Our starting design is a 74-residue minibinder that lays its third and fourth helices against a mostly helical patch of its target, the CP-type G domain of the small ribosomal subunit biogenesis GTPase RsgA from Staphylococcus aureus. Every structure and outcome here is computed from predicted interfaces rather than measured.

Here is the target: KNELKRPPVSNIDTLVIVMSAVEPNFSTQLLDRFLVIAHSYQLNARVLVTKKDKTPIEKQFEINELLKIYENIGYETEFIGNDDDRKKIVEAWPAGLIVLSGQSGVGKSTFLNHYRPELNLETNDISKSLNRGKHTTRHVELFERQNGYIADTPGFSAL

And here is the starting binder: GLDELKEVMKEFAKQVEEGGEEKVDKDVLYKLRKLFKEHVDNMEEVFDLVKSEDFDPETSILLRLLLLRALISQ

The predicted pose of the binder on its target:
């Protein structure tokens, strides 16, 4: 079905599971599957829900109540809209390599766009740490942040 | 293995339907936690089992949350 392919590297510090509140609709079943897969690879996972600004208030309340449950279990969560400072959010995340995962259309590219003008680096030099010969994936786009890097990889996008 | 887990999940679902989550026997909760942890090497199969039993929405959510709680404590 939706099969997570082997992640390209074993040095990922945090997996951020990106969901949208609407289009696509938030699904606890899908979120739980991402979380189970993250545990199977022994990855630290966080939950990010986007498109708050496009979400009716009653659904925002429902999503906030659900996120409280995940926080009580032990996951960090965030629910953001267009008025939130995405760079500030990324810089507050734990140090090291952050990888974003999630369905197409959840807003990952908007989140990463704040970093594209700053990264004028040759991706080959940085991506060598992500291409250690355990997999045959394409080169990963890495973006430098104050306490590490943030990336999108195909292995987690296919969930 | 998974046959026992399936039977305990059905007992959990029955008790939730009869009296809500707070009325579920501690023995059933203990067995679920133990069985979820015993199948840690097969986590995706366990998740698929929870999904495939077609429990009502409340019960399905509760079982998935119990699974995640067991995994986090690893």
């Amino acid at each position: 079905k939706n099969e997570l392919k082997r992640p390209p590297v074993s040095n990922i510090d945090t997996l951020v599971i990106v969901m949208s509140a609407v289009e696509p609709n938030f699904s606890t079943q899908l979120l739980d599957r991402f979380l189970v897969i993250a545990h199977s690879y022994q990855l630290n996972a966080r939950v990010l829900v986007t498109k708050k600004d496009k979400t009716p208030i009653e659904k925002q309340f429902e999503i906030n109540e659900l996120l409280k449950i995940y926080e009580n279990i032990g996951y960090e969560t965030e629910f953001i809209g267009n008025d939130d400072d995405r760079k500030k959010i990324v810089e507050a995340w734990p140090a090291g390599l952050i990888v974003l995962s999630g369905q197409s259309g959840v807003g990952k590219s908007t989140f990463l766009n704040h970093y594209r003008p700053e990264l004028n680096l040759e991706t080959n030099d940085i991506s060598k740490s992500l291409n250690r010969g355990k997999h045959t994936t394409r080169h990963v786009e890495l973006f430098e942040r104050q306490n590490g890097y943030i990336a999108d990889t195909p292995g987690f996008s296919a969930l | 293995g998974l046959d026992e887990l399936k039977e305990v999940m059905k007992e959990f679902a029955k008790q939730v339907e009869e009296g809500g989550e707070e009325k579920v026997d501690k023995d059933v909760l203990y067995k679920l936690r133990k069985l979820f942890k015993e199948h840690v090497d097969n986590m995706e199969e366990v998740f698929d089992l929870v999904k495939s039993e077609d429990f009502d929405p409340e019960t399905s959510i509760l079982l998935r949350l119990l699974l995640l709680r067991a995994l986090i404590s690893q």

From binder helix 3, Phe47 rests against the target's Gln29, Asp32 and Arg33, Asp48 forms a salt bridge with Arg33, and Lys51 touches Gln29. From helix 4, Arg64 meets the target's Thr28, Gln29 and Asp32. Further along, binder Leu65, Leu68, Arg69, Leu71 and Ile72 cover a largely nonpolar surface. We compare each variant with the best design so far, the incumbent.

We begin with L71Q, predicted to be a far worse binder than the incumbent. Binder Leu71 sits against the target's Val36 and His39, and with glutamine there the binder cannot be placed reliably. A polar amide is probably a poor partner for valine's methyl groups.

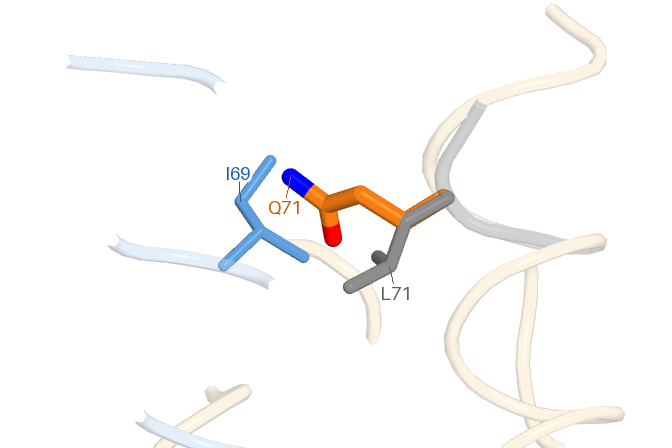
L71Q near target Ile69, with the old binder laid onto the new pose, the old side chain gray, the new one orange and the target blue. Each close-up shows one of several predicted models, with close polar atoms joined by dashes; a bond that most other predictions lack is treated as absent in the text.

With M43W/R64S, the modelled complex weakens sharply and has no dependable arrangement. Binder Met43, on helix 3, only grazes target Val36, whereas Arg64 hydrogen-bonds to Thr28 and forms a salt bridge with Asp32. Serine has neither arginine's reach nor its charge, though the bulky tryptophan may share the blame.

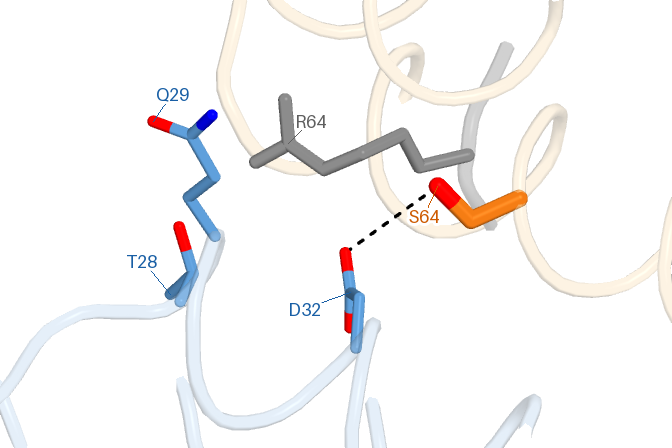
R64S with target Thr28, Gln29 and Asp32.

Introducing R64N/L71Q is expected to lower binding greatly, and the pose is uncertain. A short, neutral asparagine cannot keep the salt bridge to target Asp32. But L71Q is already damaging alone, so we cannot tell what the asparagine costs.

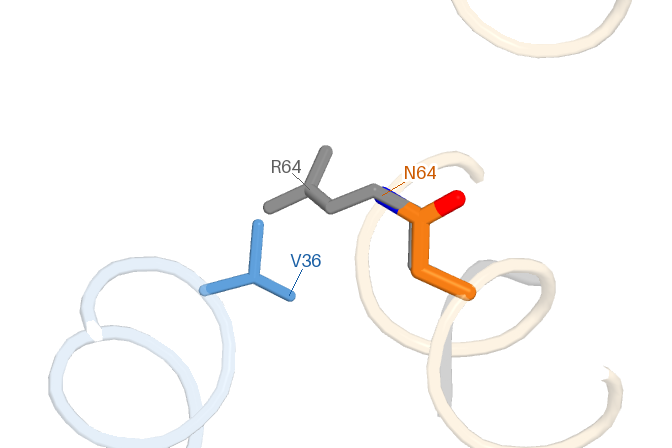
R64N near target Val36, with the old binder superimposed on the new pose.

The R64H/L71Y variant is computed to be a much poorer binder than the incumbent, with no trustworthy placement. Histidine is a mostly uncharged partner for target Asp32, and tyrosine brings a large ring to the leucine's place beside Val36 and His39. Either could disturb the fit.

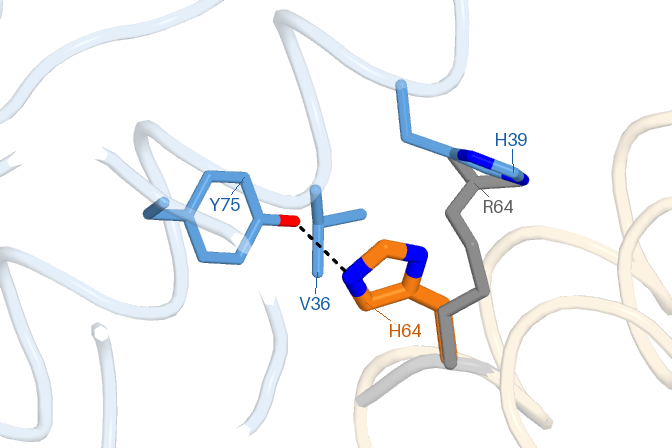
R64H near target Val36, His39 and Tyr75, with the old binder overlaid on the new pose.

Owing to E44S/L71S, the predicted complex weakens greatly and its geometry becomes unclear. Binder Glu44, on helix 3, only brushes the target's Val36, Ile37 and Ser40. Losing Leu71's nonpolar cover over Val36 and His39 seems the likelier cause, although this pair cannot establish that.

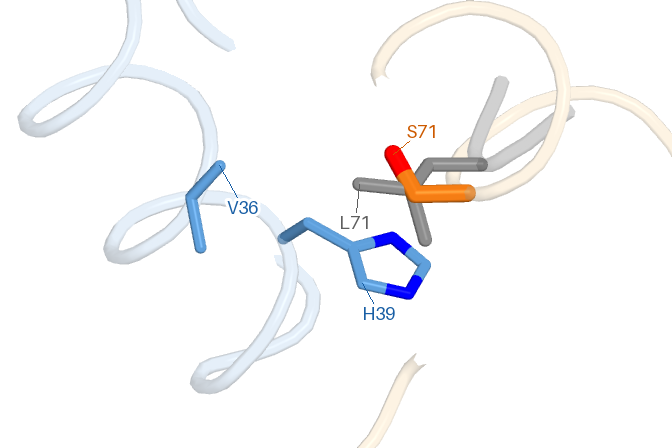
L71S with target Val36 and His39.

Introducing K51Y/L68Y is predicted to cut binding steeply, leaving no reliable pose. Binder Lys51 lies against target Gln29, while Leu68 nestles among Leu35, Tyr70 and Tyr75. That hollow may have trouble accommodating a larger ring and its hydroxyl, but the two mutations remain entangled.

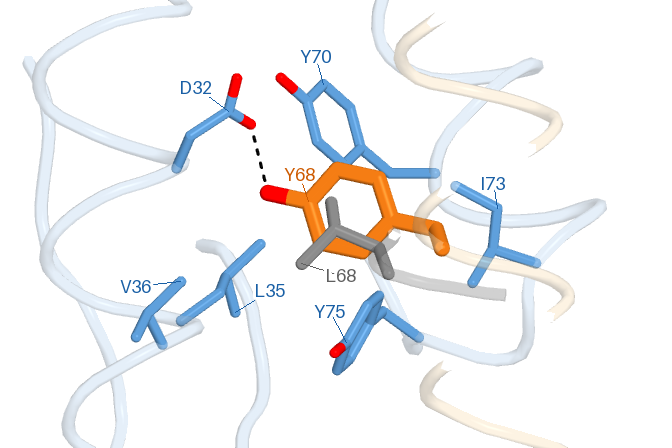
L68Y among target Asp32, Leu35, Val36, Tyr70, Ile73 and Tyr75.

R64H on its own gives a far worse predicted binder than the incumbent. This single mutation is enough to make the placement doubtful. Histidine is shorter than arginine and usually neutral, which suggests that engaging both Thr28 and Asp32 on the target takes length and positive charge.

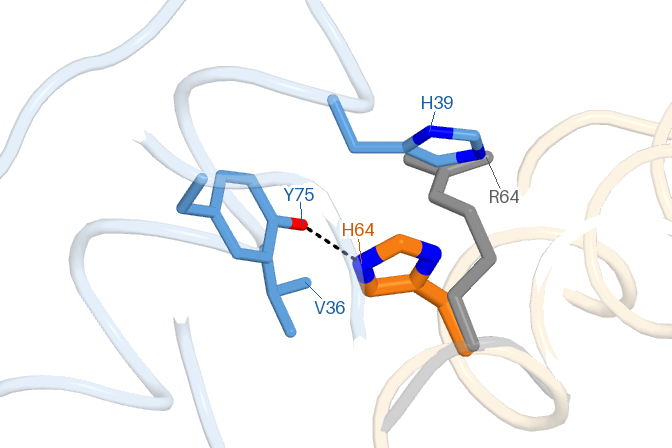
R64H beside target Val36, His39 and Tyr75, with the old binder laid onto the new pose.

With R69Q/I72K, the modelled complex strengthens, and this variant becomes the incumbent. Both helix 4 positions keep their target partners: Gln69 touches Ile73, and Lys72 lies along Ile73, Gly74 and Tyr75, presumably using its hydrocarbon stem as isoleucine would. Elsewhere, binder Glu44 gains a hydrogen bond to target Ser40, and Leu68 trades Tyr75 for Ile73. A small resettling may explain the gain, but neither mutation can claim it alone.

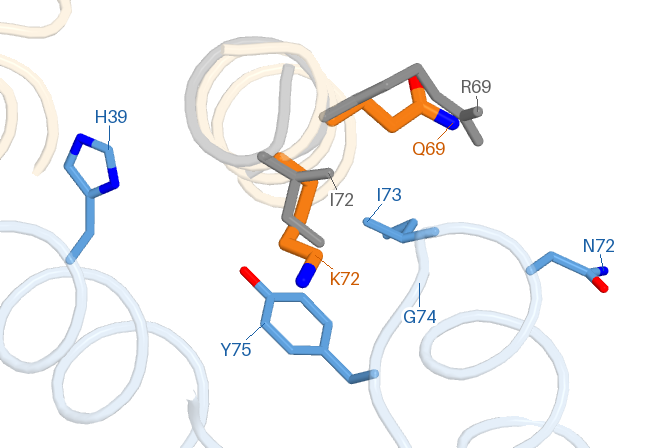
R69Q/I72K with target His39, Asn72, Ile73, Gly74 and Tyr75.

Introducing R64N/Q69Y is expected to reduce binding drastically, and no convincing arrangement emerges. Tyrosine might crowd target Ile73, where Gln69 rests. The simpler reading is that we have again removed the arginine's bonds to the target's Thr28 and Asp32.

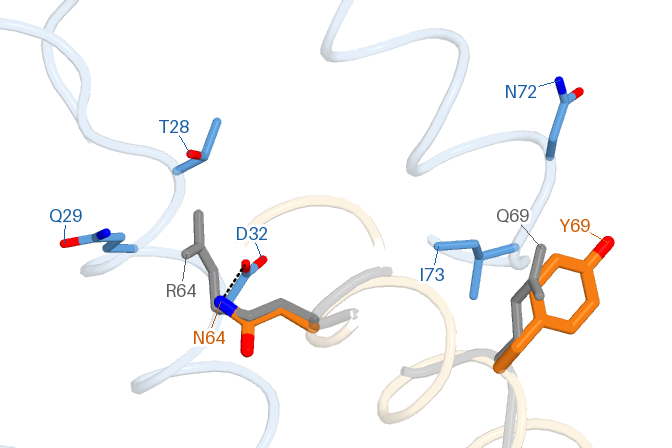
R64N/Q69Y with target Thr28, Gln29, Asp32, Asn72 and Ile73.

The L65Q variant is predicted to be a better binder than the incumbent, so we carry it forward. On helix 4, Leu65 touches the target's Ile69, Tyr70 and Ile73, while glutamine keeps only Ile69. Over on helix 3, Glu44 gains contact with target Val36. These contacts do not readily explain the improvement.

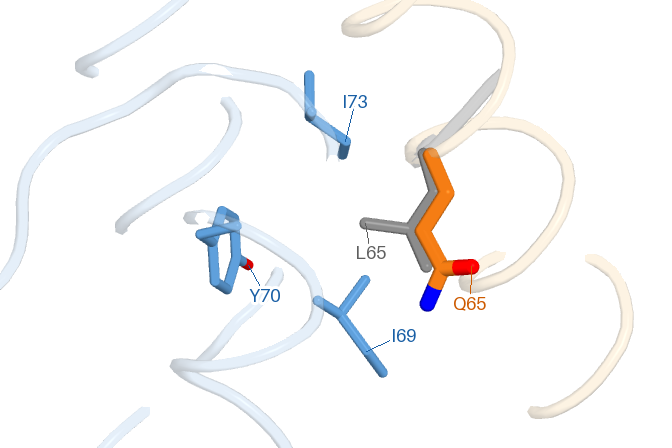
L65Q with target Ile69, Tyr70 and Ile73.

Owing to L68S, the computed complex weakens severely. In the incumbent, binder Leu68 reaches the target's Asp32, Leu35, Tyr70, Ile73 and Tyr75, and with serine the pose is unresolved. A small polar side chain probably leaves this mostly hydrophobic hollow unfilled.

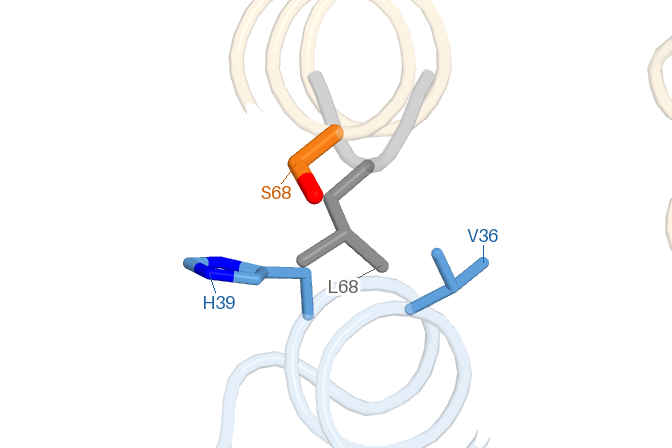
L68S near target Val36 and His39, with the old binder superimposed on the new pose.

Introducing L71Y/K72G is predicted to lower binding by a wide margin. Binder Tyr71 keeps target His39 but loses Val36, and Gly72 gives up Ile73, Gly74 and Tyr75, merely skimming His39. Binder Leu68 also loses Tyr70. On helix 3, Met43 gains the target's His39 and Ser40, while Glu44 shifts from Val36 and Ser40 to Ile37. Glycine removes a side chain and tends to destabilize helices, so both mutations plausibly contribute.

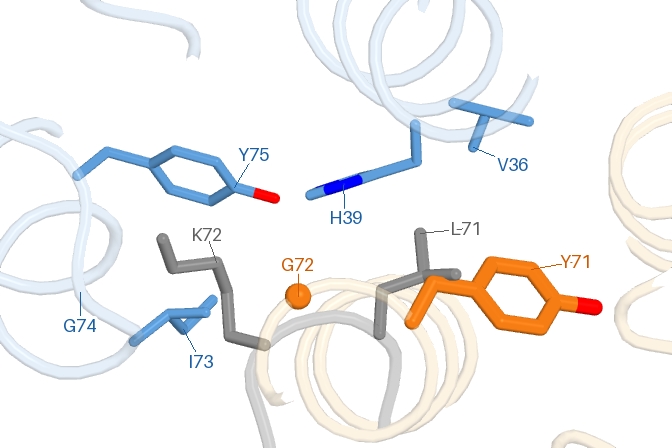
L71Y/K72G with target Val36, His39, Ile73, Gly74 and Tyr75.

The D48E/R64Y variant is modelled as a far worse binder than the incumbent, without a credible pose. Glutamate keeps the charge that binder Asp48 offers target Arg33, though at a different reach. Tyrosine cannot form a salt bridge with target Asp32, making it the stronger suspect.

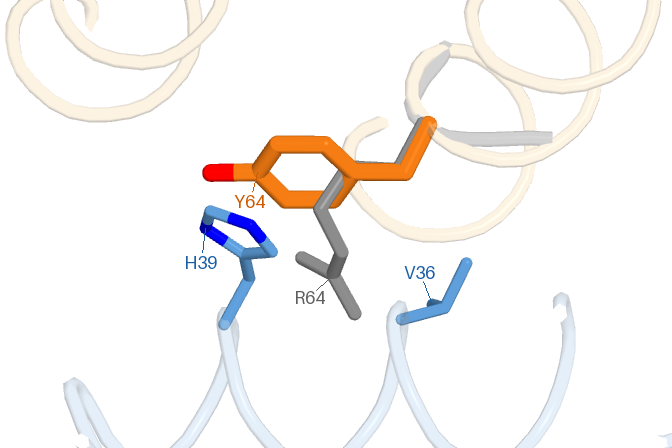
R64Y near target Val36 and His39, with the old binder overlaid on the new pose.

With I61F/K72I, the predicted complex strengthens, and both mutations enter the incumbent. On helix 4, Ile61 scarcely reaches target Thr28, whereas phenylalanine spans Thr28, Leu66 and Ile69. The restored Ile72 keeps lysine's partners and adds target His39. Binder Gln65 picks up Ile73, while Glu44 lets go of Val36 and Ser40. The ring's wider nonpolar coverage is an attractive explanation, though the mutations arrive together.

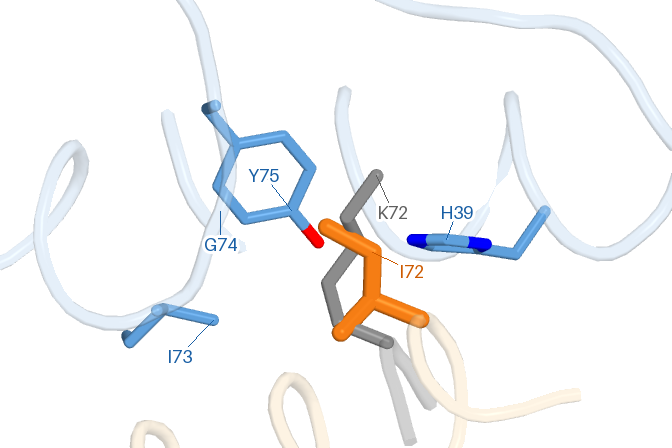
K72I with target His39, Ile73, Gly74 and Tyr75.

Introducing Q65F/L71Y is expected to lower binding, so the incumbent stays. Binder Phe65 touches the same target residues as glutamine, Ile69 and Ile73, and Tyr71 again loses Val36. Binder Arg64 loses its hydrogen bond to Thr28, and Leu68 its contact with Tyr75. Glu44 gains target Ile37 and a hydrogen bond to Ser40, apparently too little to compensate.

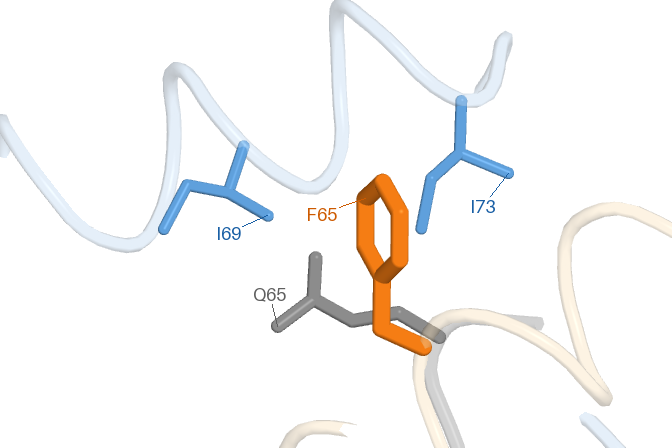
Q65F with target Ile69 and Ile73.

The E44V/Q69R variant is computed to be a better binder than the incumbent and replaces it. Binder Glu44 has no steady partner at this stage, and valine only lightly meets the target's Arg33, Val36, Ile37 and Ser40. The restored Arg69 keeps target Ile73 and adds a hydrogen bond to Asn72. Binder Phe61 gains Tyr70, and Lys51 no longer sits near the like charge of target Arg33. Better packing, the hydrogen bond and less repulsion could all help, and we cannot divide the credit.

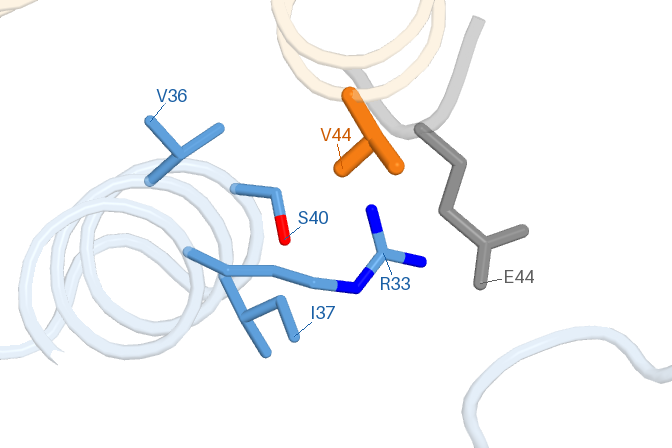
E44V with target Arg33, Val36, Ile37 and Ser40.

With I72K, the modelled complex holds about as well as before, and the incumbent keeps its isoleucine. Lysine retains the target's Ile73, Gly74 and Tyr75, exchanging contact with His39 for a hydrogen bond to the Gly74 backbone. This even trade suggests that Phe61 drives the earlier gain from I61F/K72I.

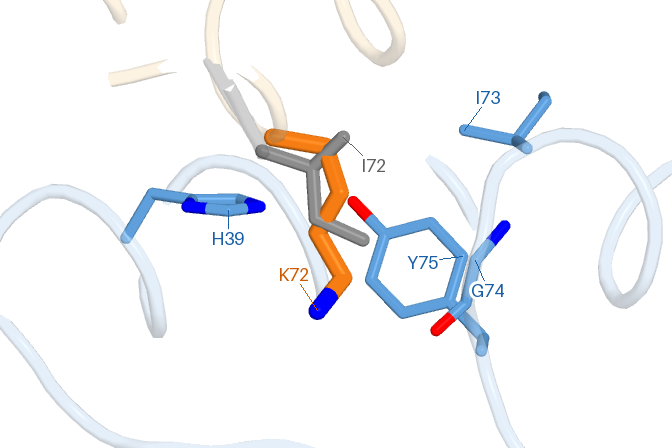
I72K with target His39, Ile73, Gly74 and Tyr75.

The best design overall therefore differs from the start by E44V/I61F/L65Q. It is predicted to bind far better, and its interface is modelled with confidence.

Here is its sequence: GLDELKEVMKEFAKQVEEGGEEKVDKDVLYKLRKLFKEHVDNMVEVFDLVKSEDFDPETSFLLRQLLLRALISQ

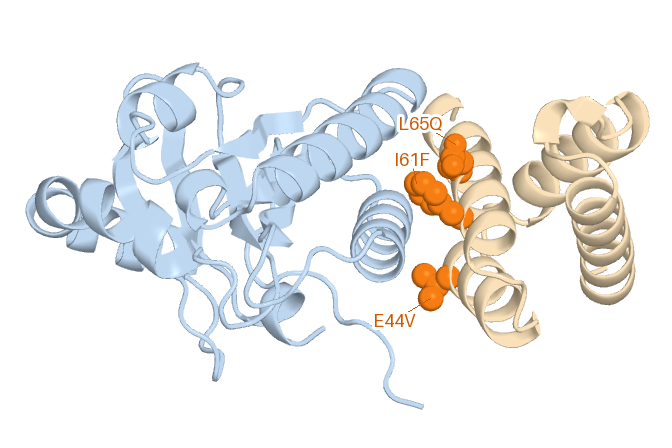
The whole final complex, with the target pale blue, the binder pale orange and the side chains that differ from the start as orange spheres.

So what does this target want from a binder? The predictions favor three anchors on helix 4, each supported by a single mutation. Arg64 supplies a long, positive side chain for the target's Thr28 and Asp32. Leu68 fills the hydrophobic hollow by target Leu35, Ile73 and Tyr75, and Leu71 covers Val36 and His39.

Around those anchors, they favor an aromatic ring at binder position 61, reaching the target's Leu66, Ile69 and Tyr70, and glutamine over leucine at 65. Position 72 accepts isoleucine or lysine, both able to lie along the target's Gly74 and Tyr75, while Val44 and Arg69 are favored as a pair. Binder Phe47 and Asp48 engage target Arg33 in both the starting and final designs, though neither is tested alone.

The predictions argue against replacing Arg64 or putting a polar side chain such as serine at 68 or glutamine at 71. Tyrosine at either leucine and glycine at 72 also look unfavorable, although that evidence comes only from paired mutations.